Client: The target is the putative ribosomal protein YlxQ from Bacillota, and the binder is a nanobody; each chain is numbered straight along its sequence.
Target sequence: MIGLAIKAGAAATGTAGCITKIKNNRIMLVFMADDCSKNTREKILSAVKNKNIEISEMFSKEQLGSIIGKEEISVIGISDKNFAKGISDKITEEN
Starting nanobody: DVQLQASGGGSVQAGGSLRLSCVASQNIRLFLLVGWYRQVPGSQRERVALIVIQIIRYAGSVEGRFTISRDNAKNSIYLQMNNLKPEDSAVYYCRARGRRDYWGQGTQVTVSS

A model of the two together, with the target as the first chain:
């Protein structure tokens, strides 16, 4: 689902890009790598403060990177509610 | 490590209400899946109510009677159980899952006819 969201333009990758969209209320869900830097973590947590945005530390930088065809990446944001629902459905099926 | 402490169980007559609480030792906002499961001895643990990426889902047998909620400020997950039936009797477990999977210790709910 995340890879499809990127191909459809329904995702932001990277810390700065995600923060911009978070501030514009364009992000529904953030995947923040559990091994990202403290600075990245602080920036993301600050940006989502007082916003109704879910944050996940479910993946490492390497795992997130492989989804977008890179070695690693710290942050991926999902900007489309249908893709966010699709991810929720997938998680529910596996649990 | 995250610890989940479940409470609020007890004995009630059919038609009664109970509210379960589950307090986490860490910020529950960071878990994509939180919810309640229940287990009757000799059976598999079953899903009761889940919140997955802000989407709430209920087992068909409890929909309309149970309400799950989350209070991120109190690191707590709740299950309001109304119009309880004897078949709702079980041990109820709260769960929080992110990269790792955490379960509460369980709280017994007993509904008599």

Consultant: Everything said here about structure and binding is computed, not measured at the bench.

Client: The first mutant carries two CDR2 mutations, I55Y and R57K. Do they impair binding of this binder to the target?

Consultant: No; predicted binding is left about where it was, so the starting design stays the best design so far. The binder's I55 rests against target K85, and Y55 reaches both K85 and S88. In exchange, R57 gives up a salt bridge with target D89 and hydrogen bonds to S88 and T92, while K57 only grazes D89 and T92. The broader tyrosine contact may offset the weaker lysine, but the pair cannot be split.

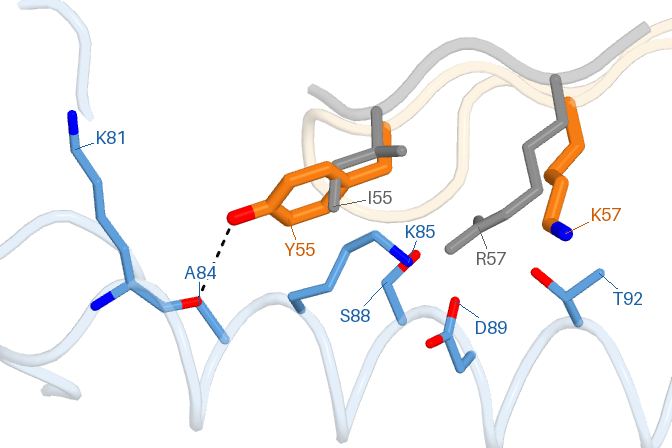
Close-up of I55Y and R57K, with the old side chains gray, the new ones orange and target residues, including K85, S88, D89 and T92, in blue. Only one of the repeated predictions is pictured each time, with dashes for its possible hydrogen bonds; the discussion ignores those that don't recur across predictions.

Client: Next is G98T, in CDR3. Quick sanity check: gain, loss, or wash?

Consultant: A wash, by prediction, and G98 stays. Glycine has no side chain and comes near target M58 without really engaging it. T98 adds a side chain that hydrogen-bonds to the backbone of target E57 and M58 and rests on E57. On paper that is a richer contact, yet the ranking hardly moves, and the contacts don't say why.

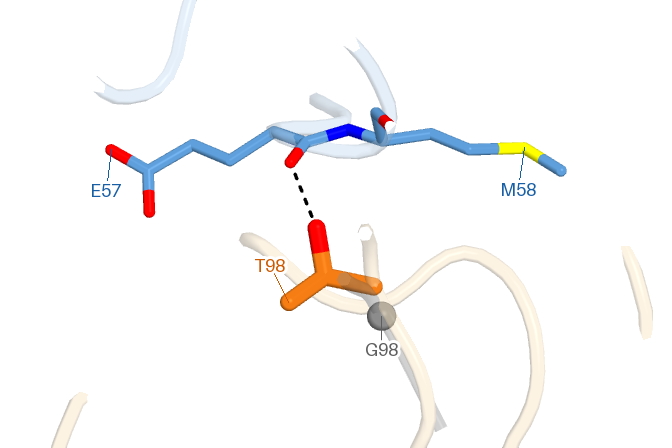
Close-up of G98T beside target residues E57 and M58.

Client: Q54N shortens a CDR2 side chain while keeping its amide. Is the effect on affinity positive, negative, or null?

Consultant: Null, as far as the model can tell, so Q54 is kept. Q54 hydrogen-bonds to target N52, through both its side chain and its backbone, and lies against E54. N54 keeps the E54 contact but loses the bonds to N52, probably because it is shorter. Those bonds seem to contribute little to the predicted strength.

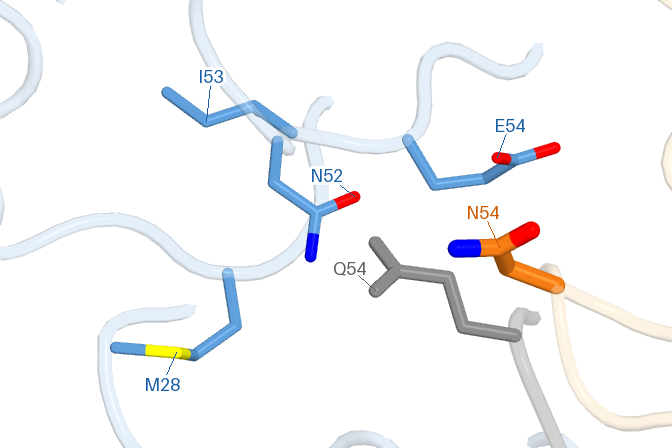
Close-up of Q54N, with target residues M28, N52, I53 and E54 drawn.

Client: Now L50D, at the start of CDR2. Where does this mutant stand relative to the best design so far?

Consultant: Behind it, by prediction, so L50 stays. L50 makes only a glancing contact with target T92, but with D50 the model no longer settles on a binding arrangement it trusts. A likely reason is that a charged, polar side chain replaces a greasy one. So little contact is lost directly that the harm may not come from the interface itself.

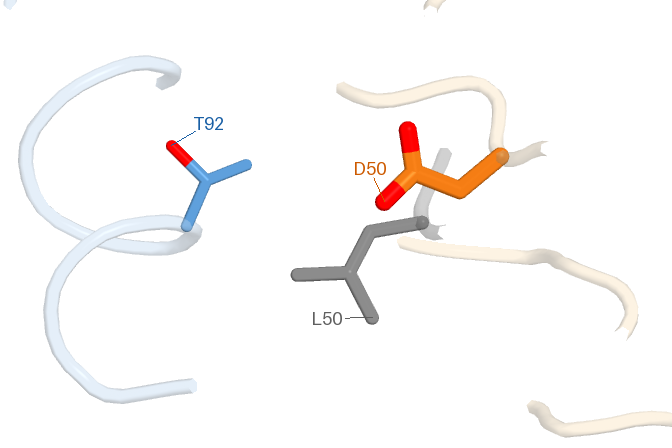
Close-up of L50D near target residue T92.

Client: The next mutant pairs L30F in CDR1 with R97T in CDR3. Is it a weaker or stronger partner for the target?

Consultant: Stronger, the prediction says, and both mutations carry forward into a new best design. L30 touches target I55 alone, whereas F30 spreads over L45, I55 and E57. R97 hydrogen-bonds to target N95, and T97 barely reaches it. The larger aromatic surface plausibly outweighs the lost bond, though the two changes are never tested apart.

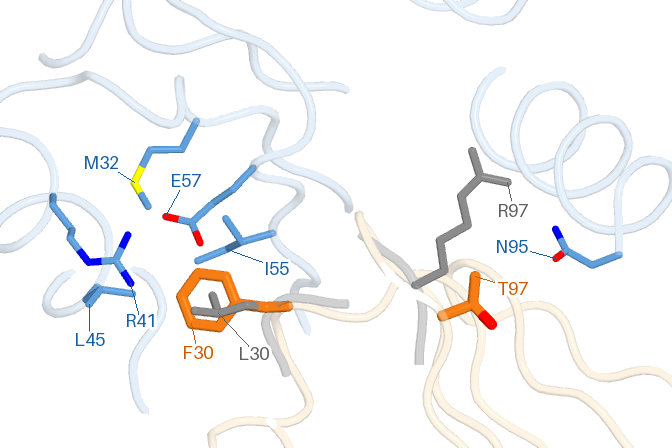
Close-up of L30F and R97T, with target residues including L45, I55, E57 and N95.

Client: On that new background, does R29V, also in CDR1, sacrifice binding strength?

Consultant: No, predicted strength improves, and V29 joins the best design so far. R29's side chain hydrogen-bonds to the backbone of target V48, K51 and I53. V29 gives those up, but it keeps the backbone-to-backbone hydrogen bond with target I55 and lies against I55 and E54. The binder's N72 also gains a hydrogen bond to E54. A small hydrophobic residue probably suits the neighbourhood of I55 better than a charged one.

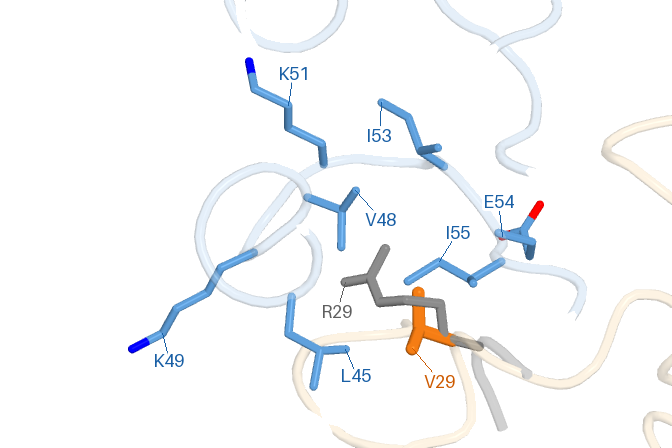
Close-up of R29V, with target residues including V48, K51, I53, E54 and I55.

Client: V52E puts an acid in the middle of CDR2. Does it impair binding of this binder to the target?

Consultant: Yes, and the predicted loss is large, so V52 stays. V52 rests on target S88 and I91, and its backbone hydrogen-bonds to S88. With E52 the model finds no dependable way to dock the two proteins. The likely problem is a negative charge pushed against hydrophobic I91.

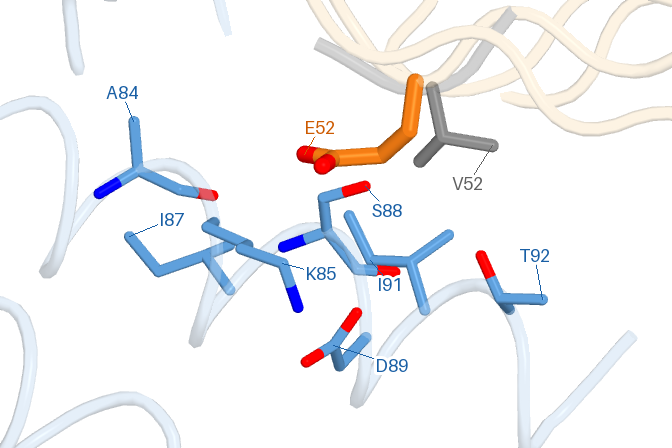
Close-up of V52E, laid onto the earlier design's pose, with target residues including S88, D89 and I91.

Client: Now I53P in CDR2 with R99K in CDR3. Gain, loss, or wash?

Consultant: A gain, by prediction, and both mutations are carried into the best design so far. I53 touches target L29, I87, S88 and I91. P53 keeps only L29 but hydrogen-bonds to S88 through its backbone, taking over from V52, whose own bond to S88 disappears. K99 keeps R99's salt bridge with target D34 and its contact with E57, losing a hydrogen bond to E57's backbone. Keeping the positive charge at 99 fits the result, but the contacts don't show which mutation brings the improvement.

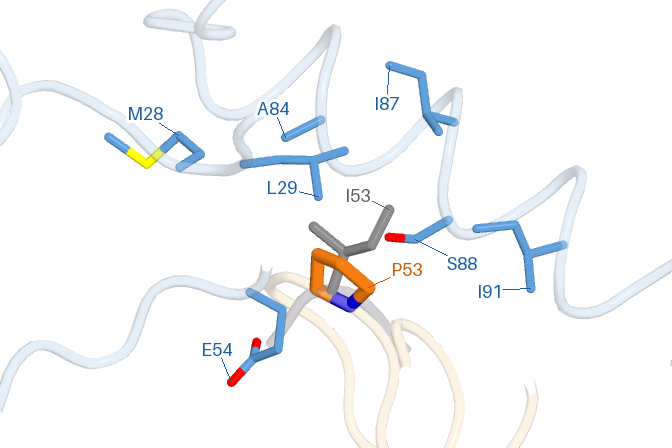
Close-up of I53P, with target residues including L29, I87, S88 and I91.

Client: The next mutant combines L50F in CDR2 with R95Q in CDR3. Is the effect on affinity positive, negative, or null?

Consultant: Negative, and strongly so in the predictions; neither mutation is kept. R95 hydrogen-bonds to target N95 and lies against it, while L50 only brushes T92. With F50 and Q95 in place, no credible complex emerges. Q95 is shorter than arginine and uncharged, which could weaken the hold on N95, but this pair can't tell us which mutation does the damage.

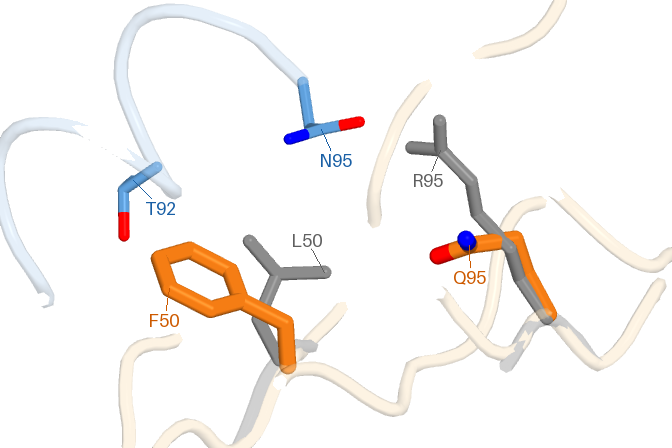
Close-up of L50F and R95Q, laid onto the earlier design's pose, with target residues T92 and N95.

Client: L32F in CDR1 comes with G98Y in CDR3. Where does this mutant stand relative to the best design so far?

Consultant: Far behind it, by prediction, so L32 and G98 remain. L32 sits among target L29, E54, S56 and I91, and G98 just skims M58. With both aromatics present, the modelled complex loses its definition. Extra bulk at one or both positions is a plausible cause, but the two are not separated.

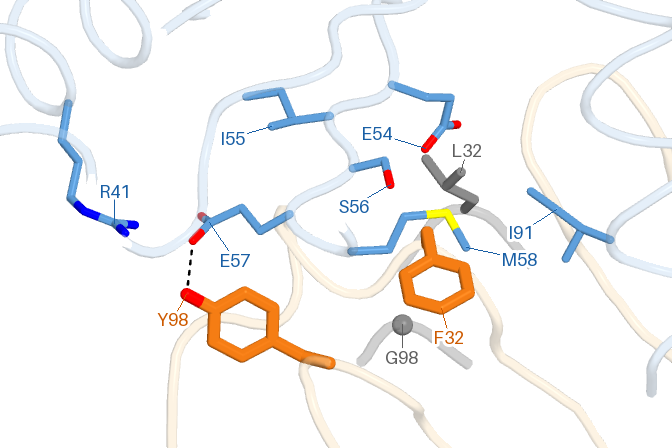
Close-up of L32F and G98Y, with target residues including E54, S56, M58 and I91.

Client: V29W in CDR1 is tried with K99V in CDR3. Weaker or stronger partner for the target?

Consultant: Much weaker, the model expects, and both are dropped. W29 holds the same contacts as V29: the backbone hydrogen bond with target I55 and the touch on that side chain. V99, however, loses K99's salt bridge with target D34 and leaves E57 for M58. The missing positive charge is the clearest candidate, though the tryptophan may share the blame.

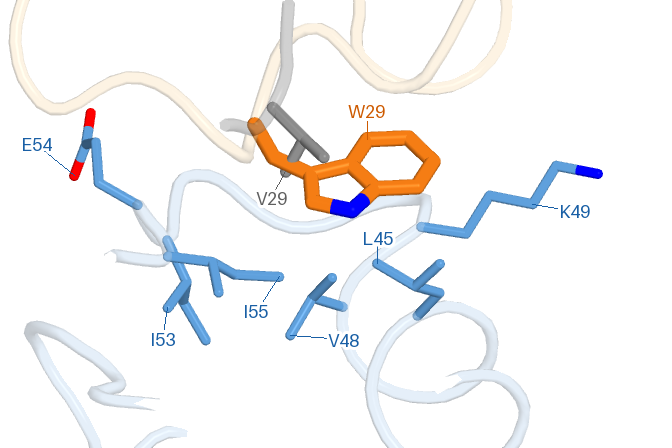
Close-up of V29W, with target residues including L45, V48, E54 and I55.

Client: P53M stands alone in CDR2. Does it sacrifice binding strength?

Consultant: Yes, a great deal of it, according to the prediction, so P53 stays. Oddly, M53 touches more of the target: L29, A84, I87 and S88, against only L29 plus the backbone bond to S88 for P53. V52's backbone even regains its hydrogen bond to S88. Binder Q54, meanwhile, lets go of target K85. The contacts don't explain so large a drop, and counting touches would mislead here.

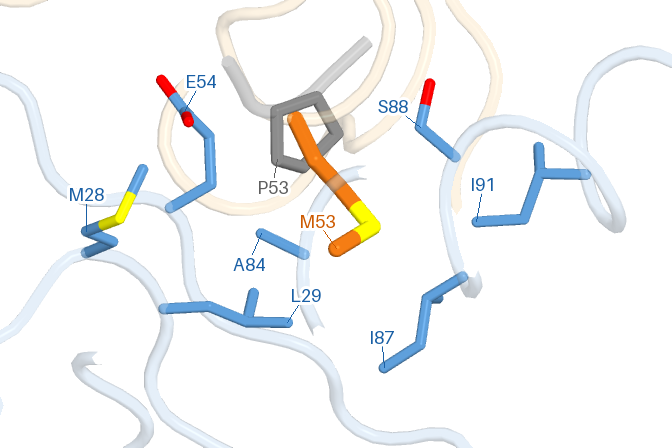
Close-up of P53M, with target residues including L29, A84, I87 and S88.

Client: P53I restores the original residue, this time alongside R100N in CDR3. Does the pair impair binding of this binder to the target?

Consultant: Yes, severely, by prediction, and neither is adopted. I53 recovers its contacts with target I87 and S88 and keeps L29, but K99 loses its salt bridge with D34. Neither R100 nor N100 has a steady contact with the target. The lost charge pair may be part of the reason, though the shared blame can't be divided.

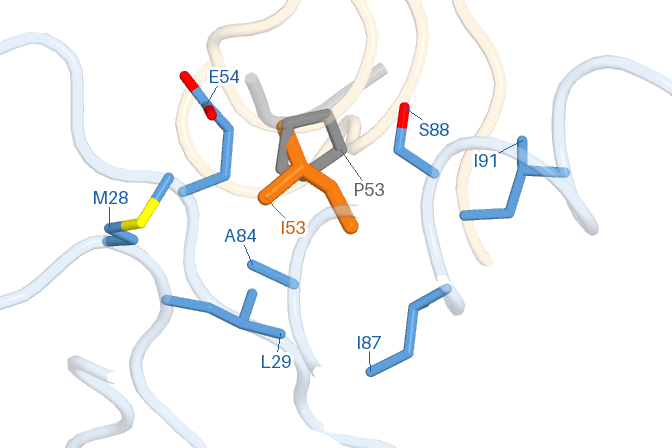
Close-up of P53I, with target residues including L29, I87 and S88.

Client: F30E in CDR1 with L50I in CDR2: gain, loss, or wash?

Consultant: A heavy loss, by prediction, so F30 and L50 stay. F30 covers target R41, L45, I55 and E57. E30 forms a salt bridge with R41 and still touches L45, but it drops I55 and brings its negative charge close to that of E57. I50 sits more firmly on T92 than L50 does. The whole pose shifts as well, so the repulsion at E57 is only a plausible contributor.

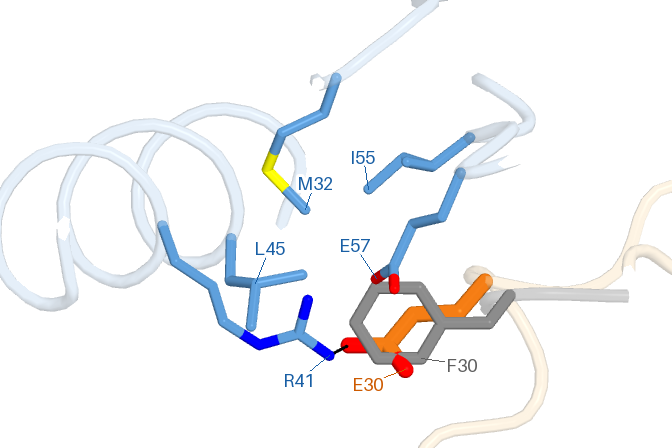
Close-up of F30E, with target residues including R41, L45, I55 and E57.

Client: V52W and I55Y are both in CDR2. Is their combined effect on affinity positive, negative, or null?

Consultant: Negative, and by a wide margin in the predictions; the best design so far is unchanged. V52 now rests on target S88, and the binder's I55 on K85 and S88. With W52 and Y55 together, the model can't place the binder with any assurance. Tryptophan is much larger than valine, so crowding near S88 is a fair guess. I55Y caused no predicted harm alongside R57K, but that was on an earlier background.

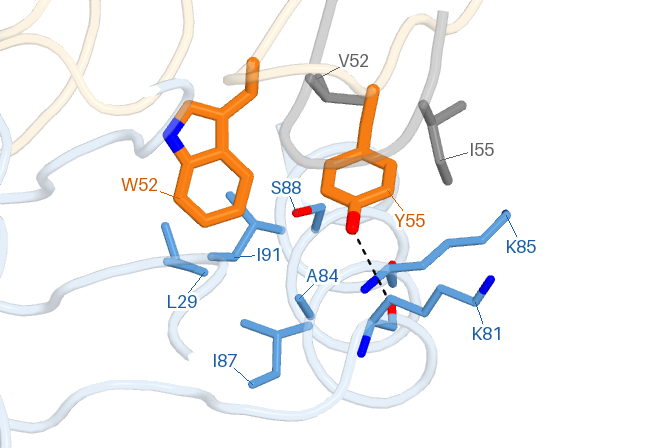
Close-up of V52W and I55Y, with target residues including K85, S88 and I91.

Client: F30T in CDR1 is joined by R57N in CDR2. Where does this mutant stand relative to the best design so far?

Consultant: Far behind, as predicted, and both mutations are left out. F30 provides the broad contact with target R41, L45, I55 and E57, while R57 forms a salt bridge with D89. T30 is small and N57 has no charge, so both contacts probably suffer. The modelled complex is too uncertain to show how, or which loss matters more.

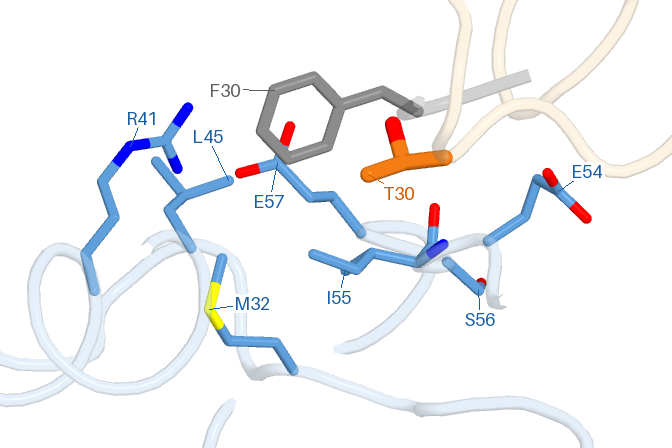
Close-up of F30T, laid onto the earlier design's pose, with target residues including R41, L45, I55 and E57.

Client: P53I returns, now with V34T in CDR1. Weaker or stronger partner for the target?

Consultant: Weaker, it appears from the prediction, so P53 and V34 hold their places. I53 again gains contact with target I87 and S88 while K99 loses its salt bridge with D34, and the binder's Q54 lets go of K85. Position 34 has no steady contact with the target before or after. The missing charge pair could contribute, but V34T may matter too.

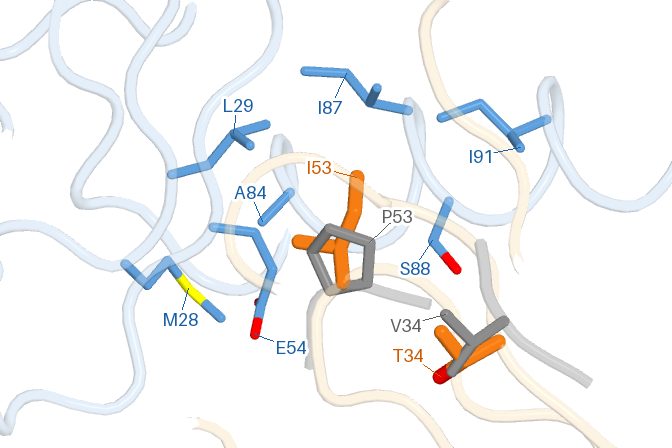
Close-up of P53I and V34T, with target residues including L29, I87 and S88.

Client: F31G in CDR1 is paired with T97F in CDR3. Does this mutant sacrifice binding strength?

Consultant: Yes, heavily, in the model's estimate, and neither mutation is kept. F31 barely meets target E54 and I55; G31 instead forms a backbone hydrogen bond with E57. F97 rests on target N95, which T97 scarcely reaches. But the pose moves, and V29 loses its backbone bond with I55 and its contact there. Removing a large aromatic side chain may loosen CDR1, though T97F could equally be involved.

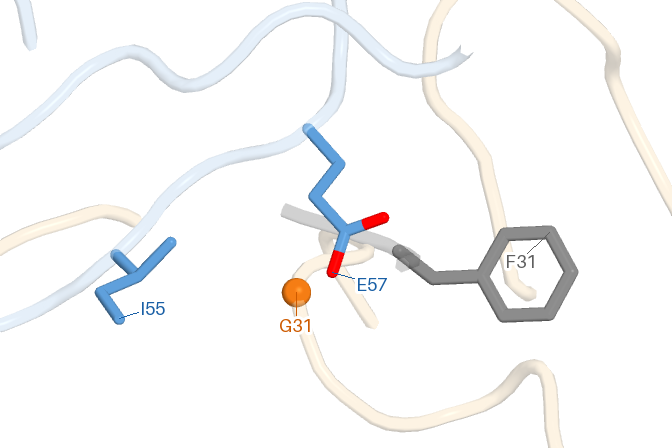
Close-up of F31G, with the old binder laid onto the new pose and target residues I55 and E57 drawn.

Client: R95T is on its own in CDR3. Does it impair binding of this binder to the target?

Consultant: Yes, badly, by prediction, so R95 stays. R95 hydrogen-bonds to target N95 and lies along it. T95 is much shorter and uncharged, and the model can no longer find a reliable complex. With nothing else altered, this loss belongs to position 95, probably because threonine can't span the same distance.

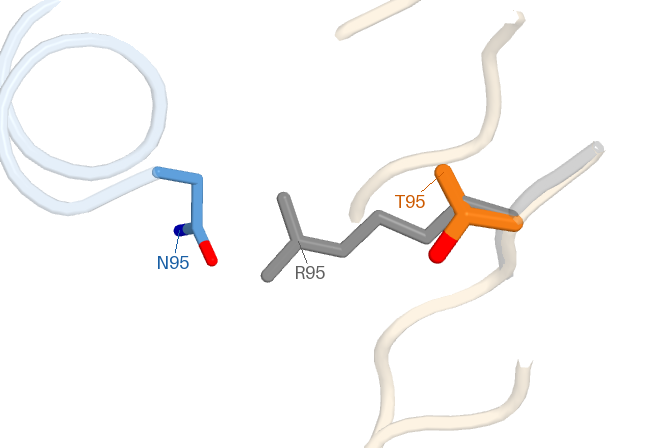
Close-up of R95T, laid onto the earlier design's pose, with target residue N95.

Client: Which design stands at the end?

Consultant: The overall best carries R29V, L30F, I53P, R97T and R99K, and it is predicted to bind far better than the starting nanobody.
Final nanobody: DVQLQASGGGSVQAGGSLRLSCVASQNIVFFLLVGWYRQVPGSQRERVALIVPQIIRYAGSVEGRFTISRDNAKNSIYLQMNNLKPEDSAVYYCRATGKRDYWGQGTQVTVSS

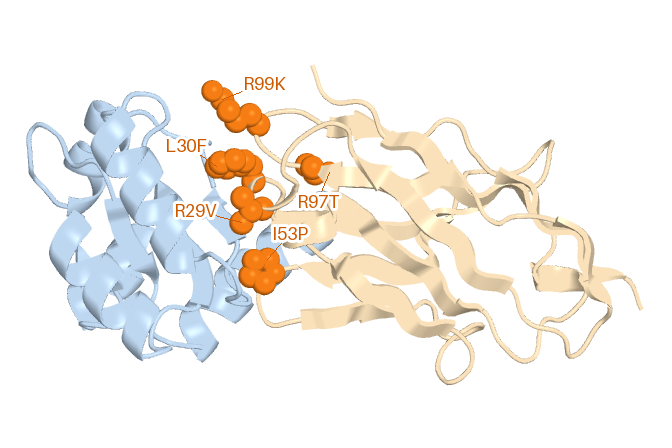
The whole final complex, with the target in pale blue, the binder in pale orange and the side chains that differ from the start as orange spheres.

Client: So what does this target want from a binder?

Consultant: In CDR1, the predictions favor a broad aromatic at 30, lying over target L45 and I55 and reaching R41 and E57; glutamate and threonine there both fall in pairs. They favor a small hydrophobic at 29, beside target I55, and leucine at 32, among L29, S56 and I91.

In CDR2, they favor valine at 52, against target S88. Glutamate fails there on its own, and tryptophan fails in a pair. Proline is favored at 53: methionine alone is much worse, and isoleucine is worse in both pairs, for reasons the contacts leave open. L50 is best left alone, since aspartate hurts by itself. Position 54 accepts glutamine or asparagine.

In CDR3, arginine at 95 is the clearest requirement, because it holds target N95 and threonine alone undoes the binding. A positive charge at 99 is favored to pair with target D34. Arginine at 57, in CDR2, plays a similar part with D89, although lysine is tolerated alongside I55Y. In the framework, R70 pairs with target E54 and never changes.

What to avoid, then, is acid at 50 or 52, a short uncharged side chain at 95, and, with less certainty, extra bulk at 32, 52 or 98. More contacts alone are no guide: P53M gains several and is still predicted to bind far worse.